# Minibinder interface with a Neobacillus YpoC family protein

Target, a YpoC family protein from Neobacillus: MNNRGEAVAAILAEWEGIQKQLAPLFRARDSKNTKKWMERGINLYLQFLYLTNHETYPPINRKRYDQFLFKPVNLEERIEFIKSRPEFYPSYRQLTELMNEQEKQFAKSNIKKKSSRQ

Starting minibinder, 63 residues: MTEKEEEDVEKLVRLIEKSVDMGKKLSESEKKFVRENYKKLAKFFPPGYIGEEAEKKFRKKYL

Folding the sequences together gives this model.
Amino acid sequence: MNNRGEAVAAILAEWEGIQKQLAPLFRARDSKNTKKWMERGINLYLQFLYLTNHETYPPINRKRYDQFLFKPVNLEERIEFIKSRPEFYPSYRQLTELMNEQEKQFAKSNIKKKSSRQ
Amino acid sequence: MTEKEEEDVEKLVRLIEKSVDMGKKLSESEKKFVRENYKKLAKFFPPGYIGEEAEKKFRKKYL
Repeated sequence: MNNRGEAVAAILAEWEGIQKQLAPLFRARDSKNTKKWMERGINLYLQFLYLTNHETYPPINRKRYDQFLFKPVNLEERIEFIKSRPEFYPSYRQLTELMNEQEKQFAKSNIKKKSSRQ
Repeated sequence: MTEKEEEDVEKLVRLIEKSVDMGKKLSESEKKFVRENYKKLAKFFPPGYIGEEAEKKFRKKYL
């Protein structure tokens, strides 16, 4: 496993931990703590997005979503949905989908980086 | 979005999870809810919200 692969494994392990916190919080309708953990999940997704696209996180200047080559479709609208209603269960479902889709984008980015050389 | 609409959107998302993620069948009352409400509630989701394949699979089965 290379350094980027180790970083992805760490991101996915942290995401698993965040999900374990969020599940009971949504069941309890604990809005304050749900918002807190959802914000951590959003930041973790952004770390994954930047890592996938070979960008430093946190960035000095935030990139616009349209500047990323390896990203889920409609990313900006989907992130805005999550940020506007972090205590809303569909936002958690959306974040889960973004994490899954970003994992596929990461695999895609690795294929393009493995071009042969003489 | 009204409070009722929020409750209905969450219910729809839970039913999609039940069907697609858990592989469980929806009850007749749950099927009725989906048929009556899916179109009007879908406007609250950005495109790709629940995964294109998940949406396609769910729509094919219940709509």

The binder's first helix lay across target F88, Y89 and P90, with salt bridges to target R85 and R93. A binder loop, around positions 46 to 49, met target N74, E77, R78, F81, P90 and Q94. All structures and binding outcomes here were computed, and none came from experiment.

Each mutant was compared with the reference, the best design up to that point. Changed positions belong to the binder, and the residues they touch belong to the target.

## The Y89 patch and the loop at R78

The first mutant combined E to S at position 17, P to D at 46 and P to E at 47. E17 had bonded to Y89 and R93, P46 had rested on E77, R78 and F81, and P47 on N74. On a quick computed pass, this seemed to hurt binding. No reliable pose emerged, though helix and loop plausibly both lost their grip.

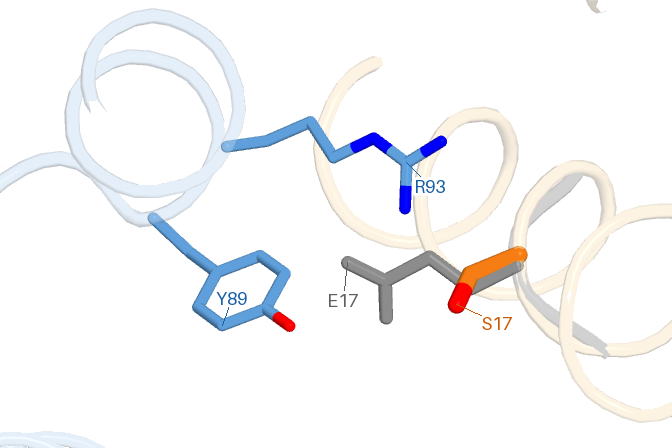
E to S at position 17, overlaid on the reference pose, with the old side chain gray, the new orange, and target Y89 and R93 blue. Here and below, any dashes link polar atoms that lie close in one sampled model; a bond that most other predictions lack is treated as absent in the text.

Next came E to L at position 6, E to T at 17 and P to S at 46, replacing partners of R85, R93 and F81 respectively. When these entered the reference, predicted binding was weakened. The placement was uncertain, but removing acids that faced arginines was a likely cost.

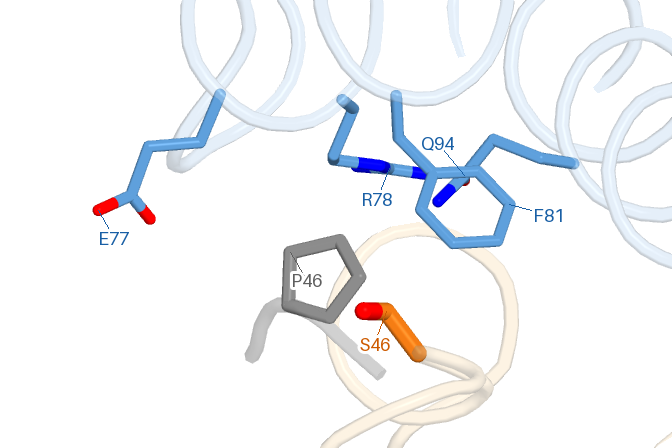
P to S at position 46, overlaid on the reference pose near target E77, R78, F81 and Q94.

Another mutant carried E to D at position 17, F to L at 45 and G to P at 48. E17 had held Y89 and R93, F45 had grazed P90, and G48 had made a backbone hydrogen bond with R78. Predicted affinity was greatly raised, and this became the reference. The shorter D17 kept the hydrogen bond and salt bridge, P48 added packing against V73 and R78, and binder P46 gained a backbone hydrogen bond with Q94. Proline may have stiffened the loop, although no change was tested alone.

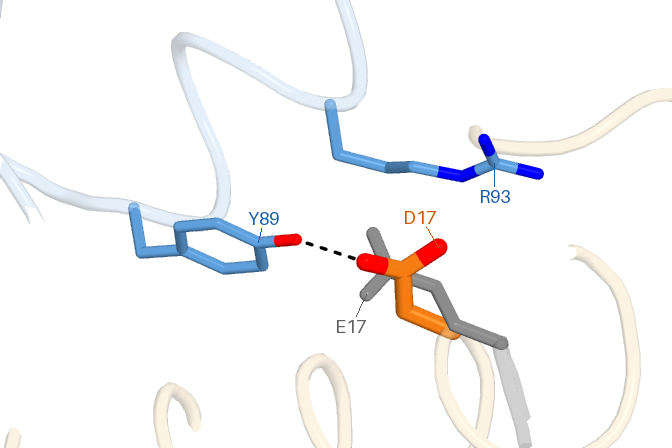
E to D at position 17, with target Y89 and R93.

P to T at position 46 and G to F at 51 altered the proline on F81 and a glycine skimming E97. At first look, the pair seemed to hurt predicted binding badly. No pose was dependable; losing the proline ring or crowding the glycine site could have distorted the loop.

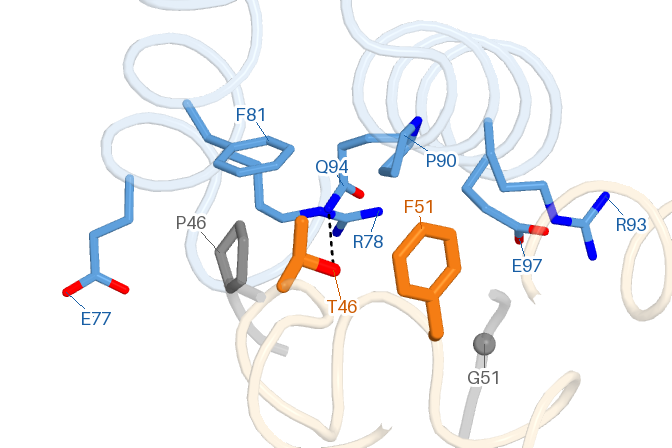
P to T at position 46 and G to F at 51, with target R78, F81, Q94 and E97.

## The aromatic patch and the loop along Q94

E to M at position 10 came with V to T at 20 and I to L at 50. E10 had lain against Y89 and P90, V20 had no lasting contact, and I50 had brushed R93 and E97. With these introduced, modelled binding was much weakened. M10 traded Y89 for F88, and binder M1 left R85, modest shifts that did not fully explain the drop.

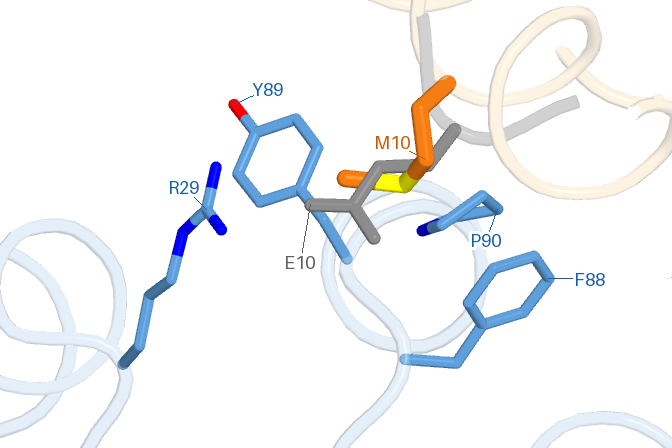
E to M at position 10, with target R29, F88, Y89 and P90.

R to K at position 14, D to A at 21 and Y to L at 49 replaced residues touching Y89, R93 and Q94 respectively. Predicted affinity was neither clearly raised nor lowered, and the reference stayed. A21 gave up the salt bridge, K14 sat near the like-charged R29, and L49 only grazed Q94. New packing of binder L45 on F81 may have compensated.

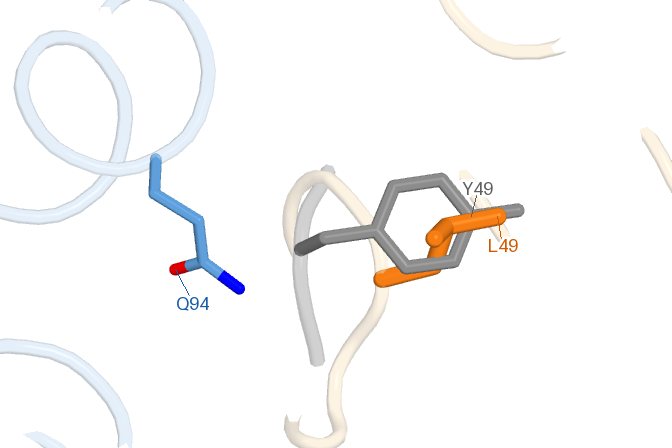
Y to L at position 49, with target Q94.

E to W at position 10 was paired with P to K at 47. E10 had touched Y89 and P90, and P47 had a backbone hydrogen bond with N74. In the prediction this seemed to help binding, and both changes were carried forward. W10 spread over F26, R29, F88 and Y89, binder E7 gained a salt bridge with R29, and K47 kept the backbone bond. The broad indole probably suited this aromatic patch, though it was not tested separately.

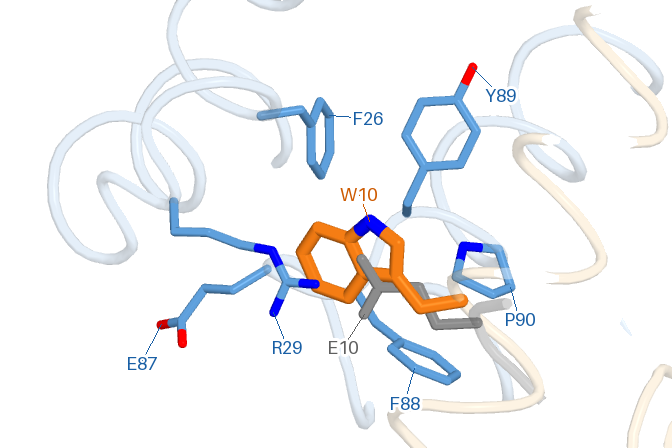
E to W at position 10, with target F26, R29, F88 and Y89.

R to F at position 14, K to T at 47 and P to A at 48 followed. R14 had leaned on Y89, K47 had bonded to N74, and P48 had covered V73 and R78. Once they were introduced, predicted binding was sharply weakened. The pose was unresolved, so a slacker loop without proline remained a guess.

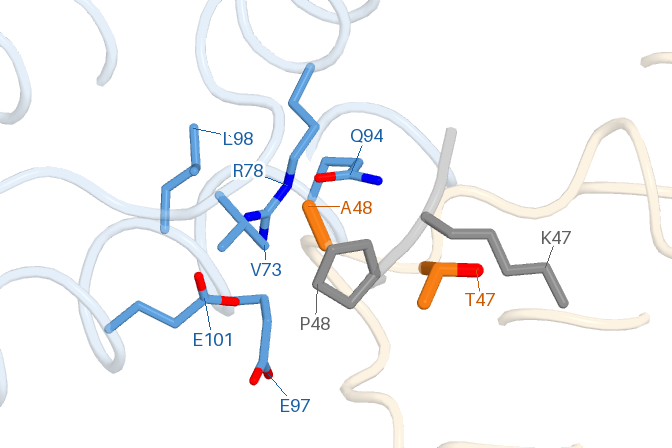
P to A at position 48 and K to T at 47, overlaid on the reference pose near target V73, R78 and Q94.

The next mutant had V to L at position 9, P to A at 46 and Y to I at 49. V9 had touched F88 and P90, P46 the surface around F81, and Y49 R93 and Q94. Relative to the reference, computed affinity was far lower, with no trustworthy pose. Loss of binder P46, shared with earlier weakened mutants, was the natural suspect.

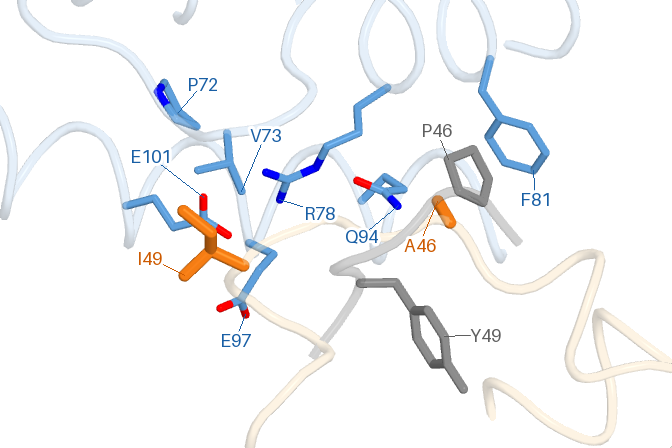
P to A at position 46 and Y to I at 49, overlaid on the reference pose near target R78, F81 and Q94.

## The charged rim at R29, R85 and E97

E to Y at position 7, I to A at 50 and G to E at 51 replaced the partner of R29 and two residues lightly touching E97. A quick pass predicted serious harm to binding. No convincing pose formed, but the changes removed a salt bridge and may have put an acid beside target E97.

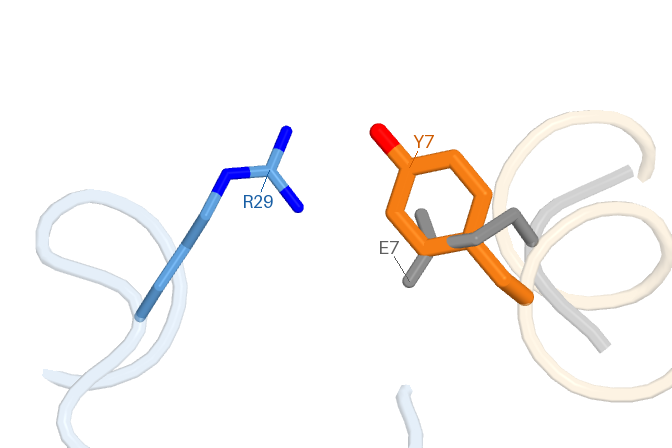
E to Y at position 7, with target R29.

W to D at position 10 joined K to Y at 47 and Y to L at 49. The old residues had met the aromatic patch, N74, and R93 and Q94 respectively. When these went in, modelled binding was weakened. Y47 kept the backbone bond and L49 lay against R93 and Q94, but D10 scarcely reached the patch and binder E7 lost R29. The missing indole was the likeliest cause.

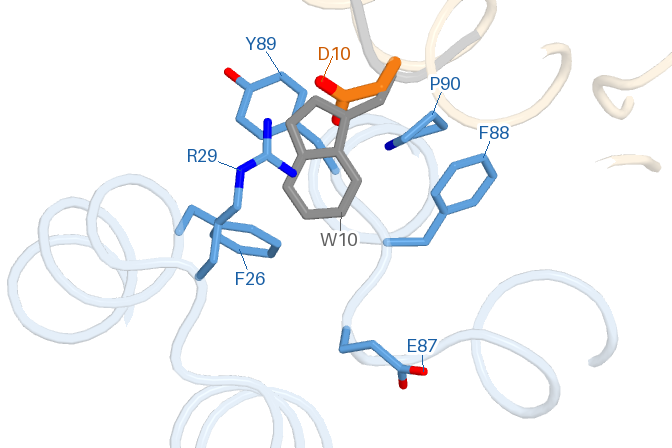
W to D at position 10, with target F26, R29, F88 and Y89.

P to V at position 48, Y to E at 49 and G to R at 51 rewrote the loop where it ran past V73, R78, Q94 and E97. Expected affinity was greatly lowered. Without a credible pose, contacts could not explain this, though replacing both proline and glycine might have reshaped the backbone.

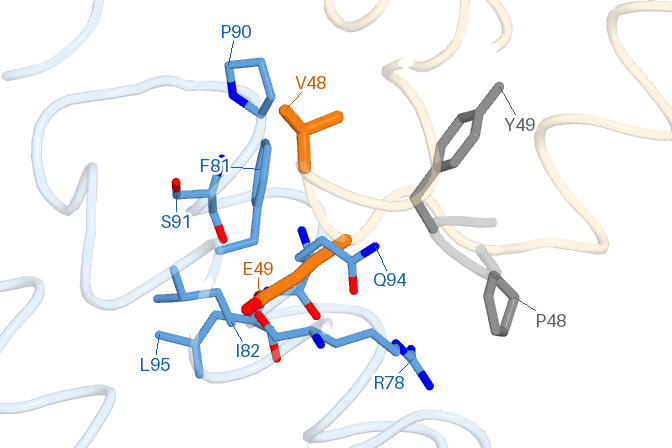
P to V at position 48 and Y to E at 49, overlaid on the reference pose near target R78, F81, P90 and Q94.

W to D at position 10, R to K at 14 and D to E at 17 all changed residues touching Y89, with D17 also paired to R93. The set seemed to hurt predicted binding severely. D10 made only faint contact, K14 stayed on Y89, and E17 kept its hydrogen bond but no salt bridge. Lost aromatic packing and lost charge pairing probably added up.

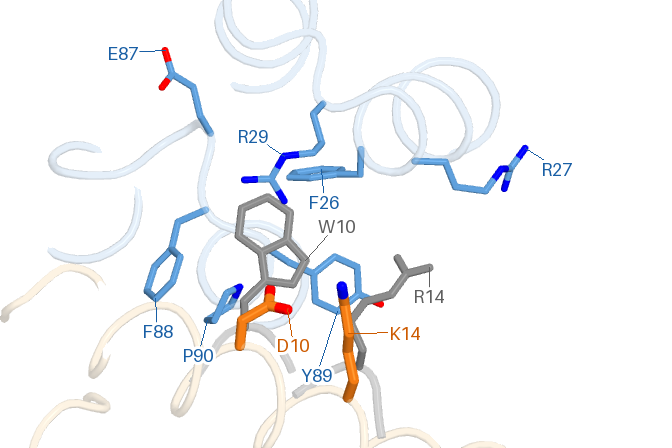
W to D at position 10 and R to K at 14, with target F26, R29, F88 and Y89.

E to N at position 6 came with R to K at 14 and G to Q at 51. E6 had engaged R85 and F88, R14 had touched Y89, and G51 had skimmed E97. With these in place, computed binding was much weaker. N6 made only a hydrogen bond to R85, and the loop lost backbone bonds with Q94 and R93 despite new contacts on F81 and P90. Either the lost charge or the lost glycine could have been responsible.

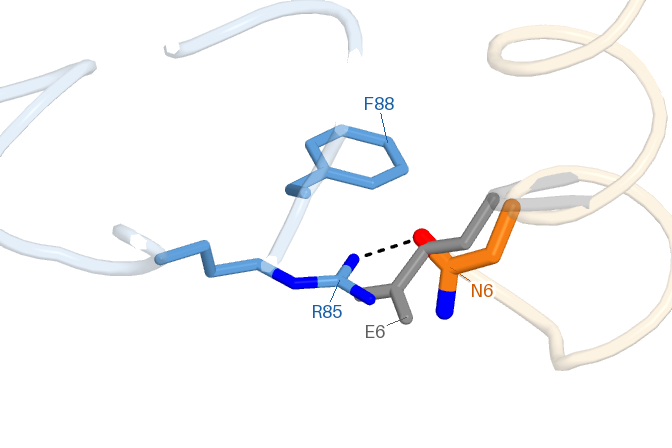
E to N at position 6, with target R85 and F88.

## The surface from F81 to R93

F to L at position 44, in the second helix, and I to E at 50 changed residues in slight contact with F81 and E97 respectively. Predicted affinity fell far below the reference, and no firm pose was found. Such light contacts explained little; disturbed internal packing or repulsion from target E97 was possible.

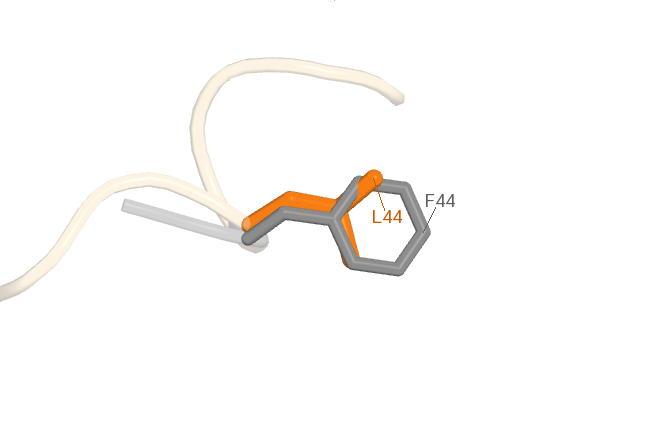
F to L at position 44, overlaid on the reference pose, with no target residue near enough to draw.

D to P at position 17 and G to S at 51 replaced the acid holding Y89 and R93 and the glycine near E97. On a computed first pass, they seemed very damaging to binding. The pose was uncertain, but proline cannot supply the acid's bonds and probably disrupted the helix.

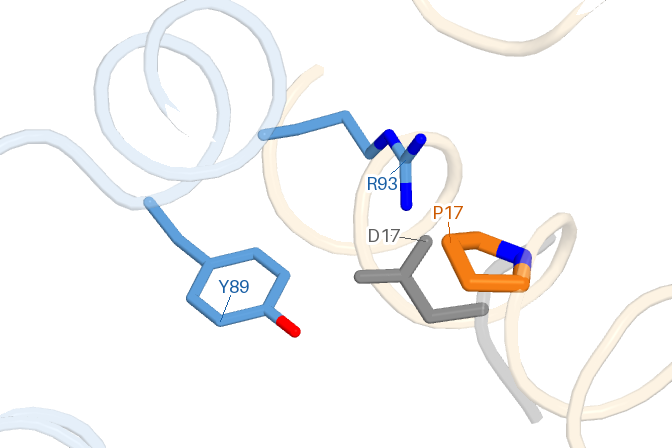
D to P at position 17, overlaid on the reference pose near target Y89 and R93.

R to K at position 14, D to E at 21 and Y to L at 49 changed partners of Y89, R93 and Q94 respectively. When they were introduced, predicted binding improved, making this the reference. K14 stayed on Y89, E21 kept the salt bridge, and L49 packed against R93 and Q94, while binder L45 and P46 gained packing on F81 and Q94. The similar mutant with alanine at 21 had been neutral, suggesting that the acid mattered, although the reference had also changed in between.

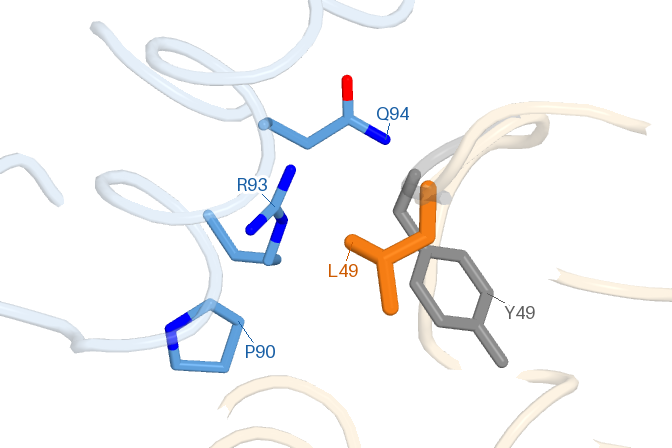
Y to L at position 49, with target P90, R93 and Q94.

P to L at position 46 and P to D at 48 replaced the prolines covering V73, E77, R78, F81 and Q94. Modelled affinity was steeply lowered, and no reliable pose remained. The rings likely supplied both packing and loop shape.

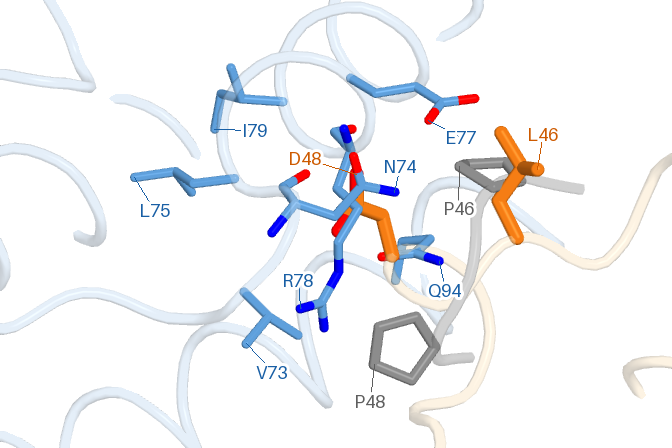
P to D at position 48 and P to L at 46, overlaid on the reference pose near target V73, E77, R78 and Q94.

M to L at position 1 accompanied L to Q at 45. M1 had rested on F88, and L45 on F81 and P90. The prediction suggested that this hurt binding. L1 held no steady contact, Q45 kept F81 but left P90, and binder V9 came off F88. Reduced nonpolar packing probably outweighed new contacts along the helix.

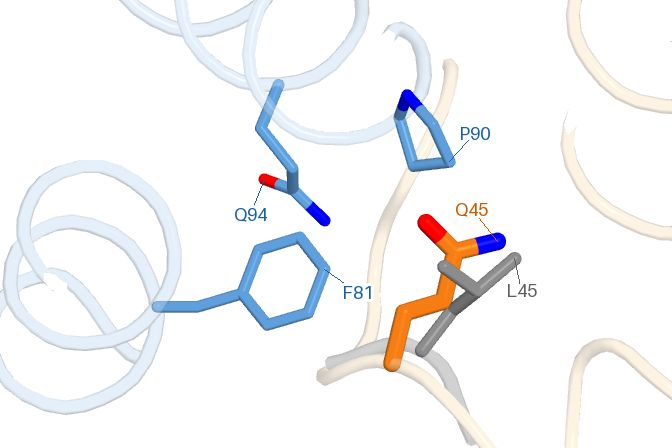
L to Q at position 45, with target F81, P90 and Q94.

## The whole interface

The best design, predicted to bind far better than the start, was: MTEKEEEDVWKLVKLIDKSVEMGKKLSESEKKFVRENYKKLAKFLPKPLIGEEAEKKFRKKYL

It carried W10, K14, D17, E21, L45, K47, P48 and L49, and its interface was modelled with confidence.

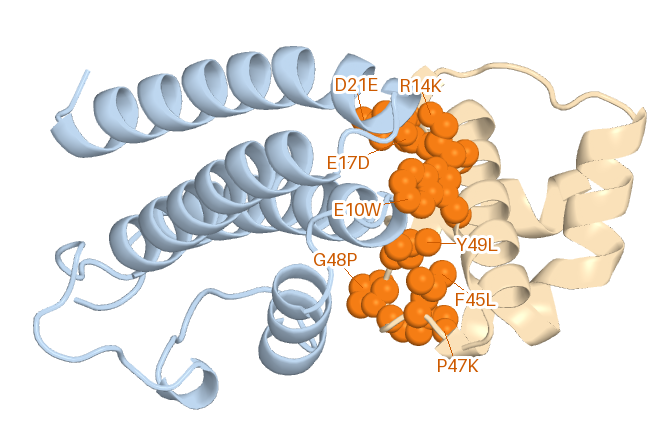
The final complex, with the target pale blue, the binder pale orange and side chains that differ from the start as orange spheres.

Changes always came in groups, so the preferences at single positions were inferences. On the binder's helix, the predictions favored a large aromatic at position 10 for the patch around target F88 and Y89, flanked by valines at 9 and 13. They also favored acids facing the target's arginines: binder E6 for R85, E7 for R29, and D17 and E21 for R93.

In the binder's loop, they favored prolines at 46 and 48 around target R78, and leucines at 45 and 49 against target F81 and Q94 respectively. Position 47 kept its backbone bond with several side chains, and either arginine or lysine at 14 reached target Y89. The predictions argued against replacing the prolines at 46 and 48, the isoleucine at 50 or the glycine at 51, putting a small acid at 10 or proline at 17, and removing the acids at 6, 7 and 17.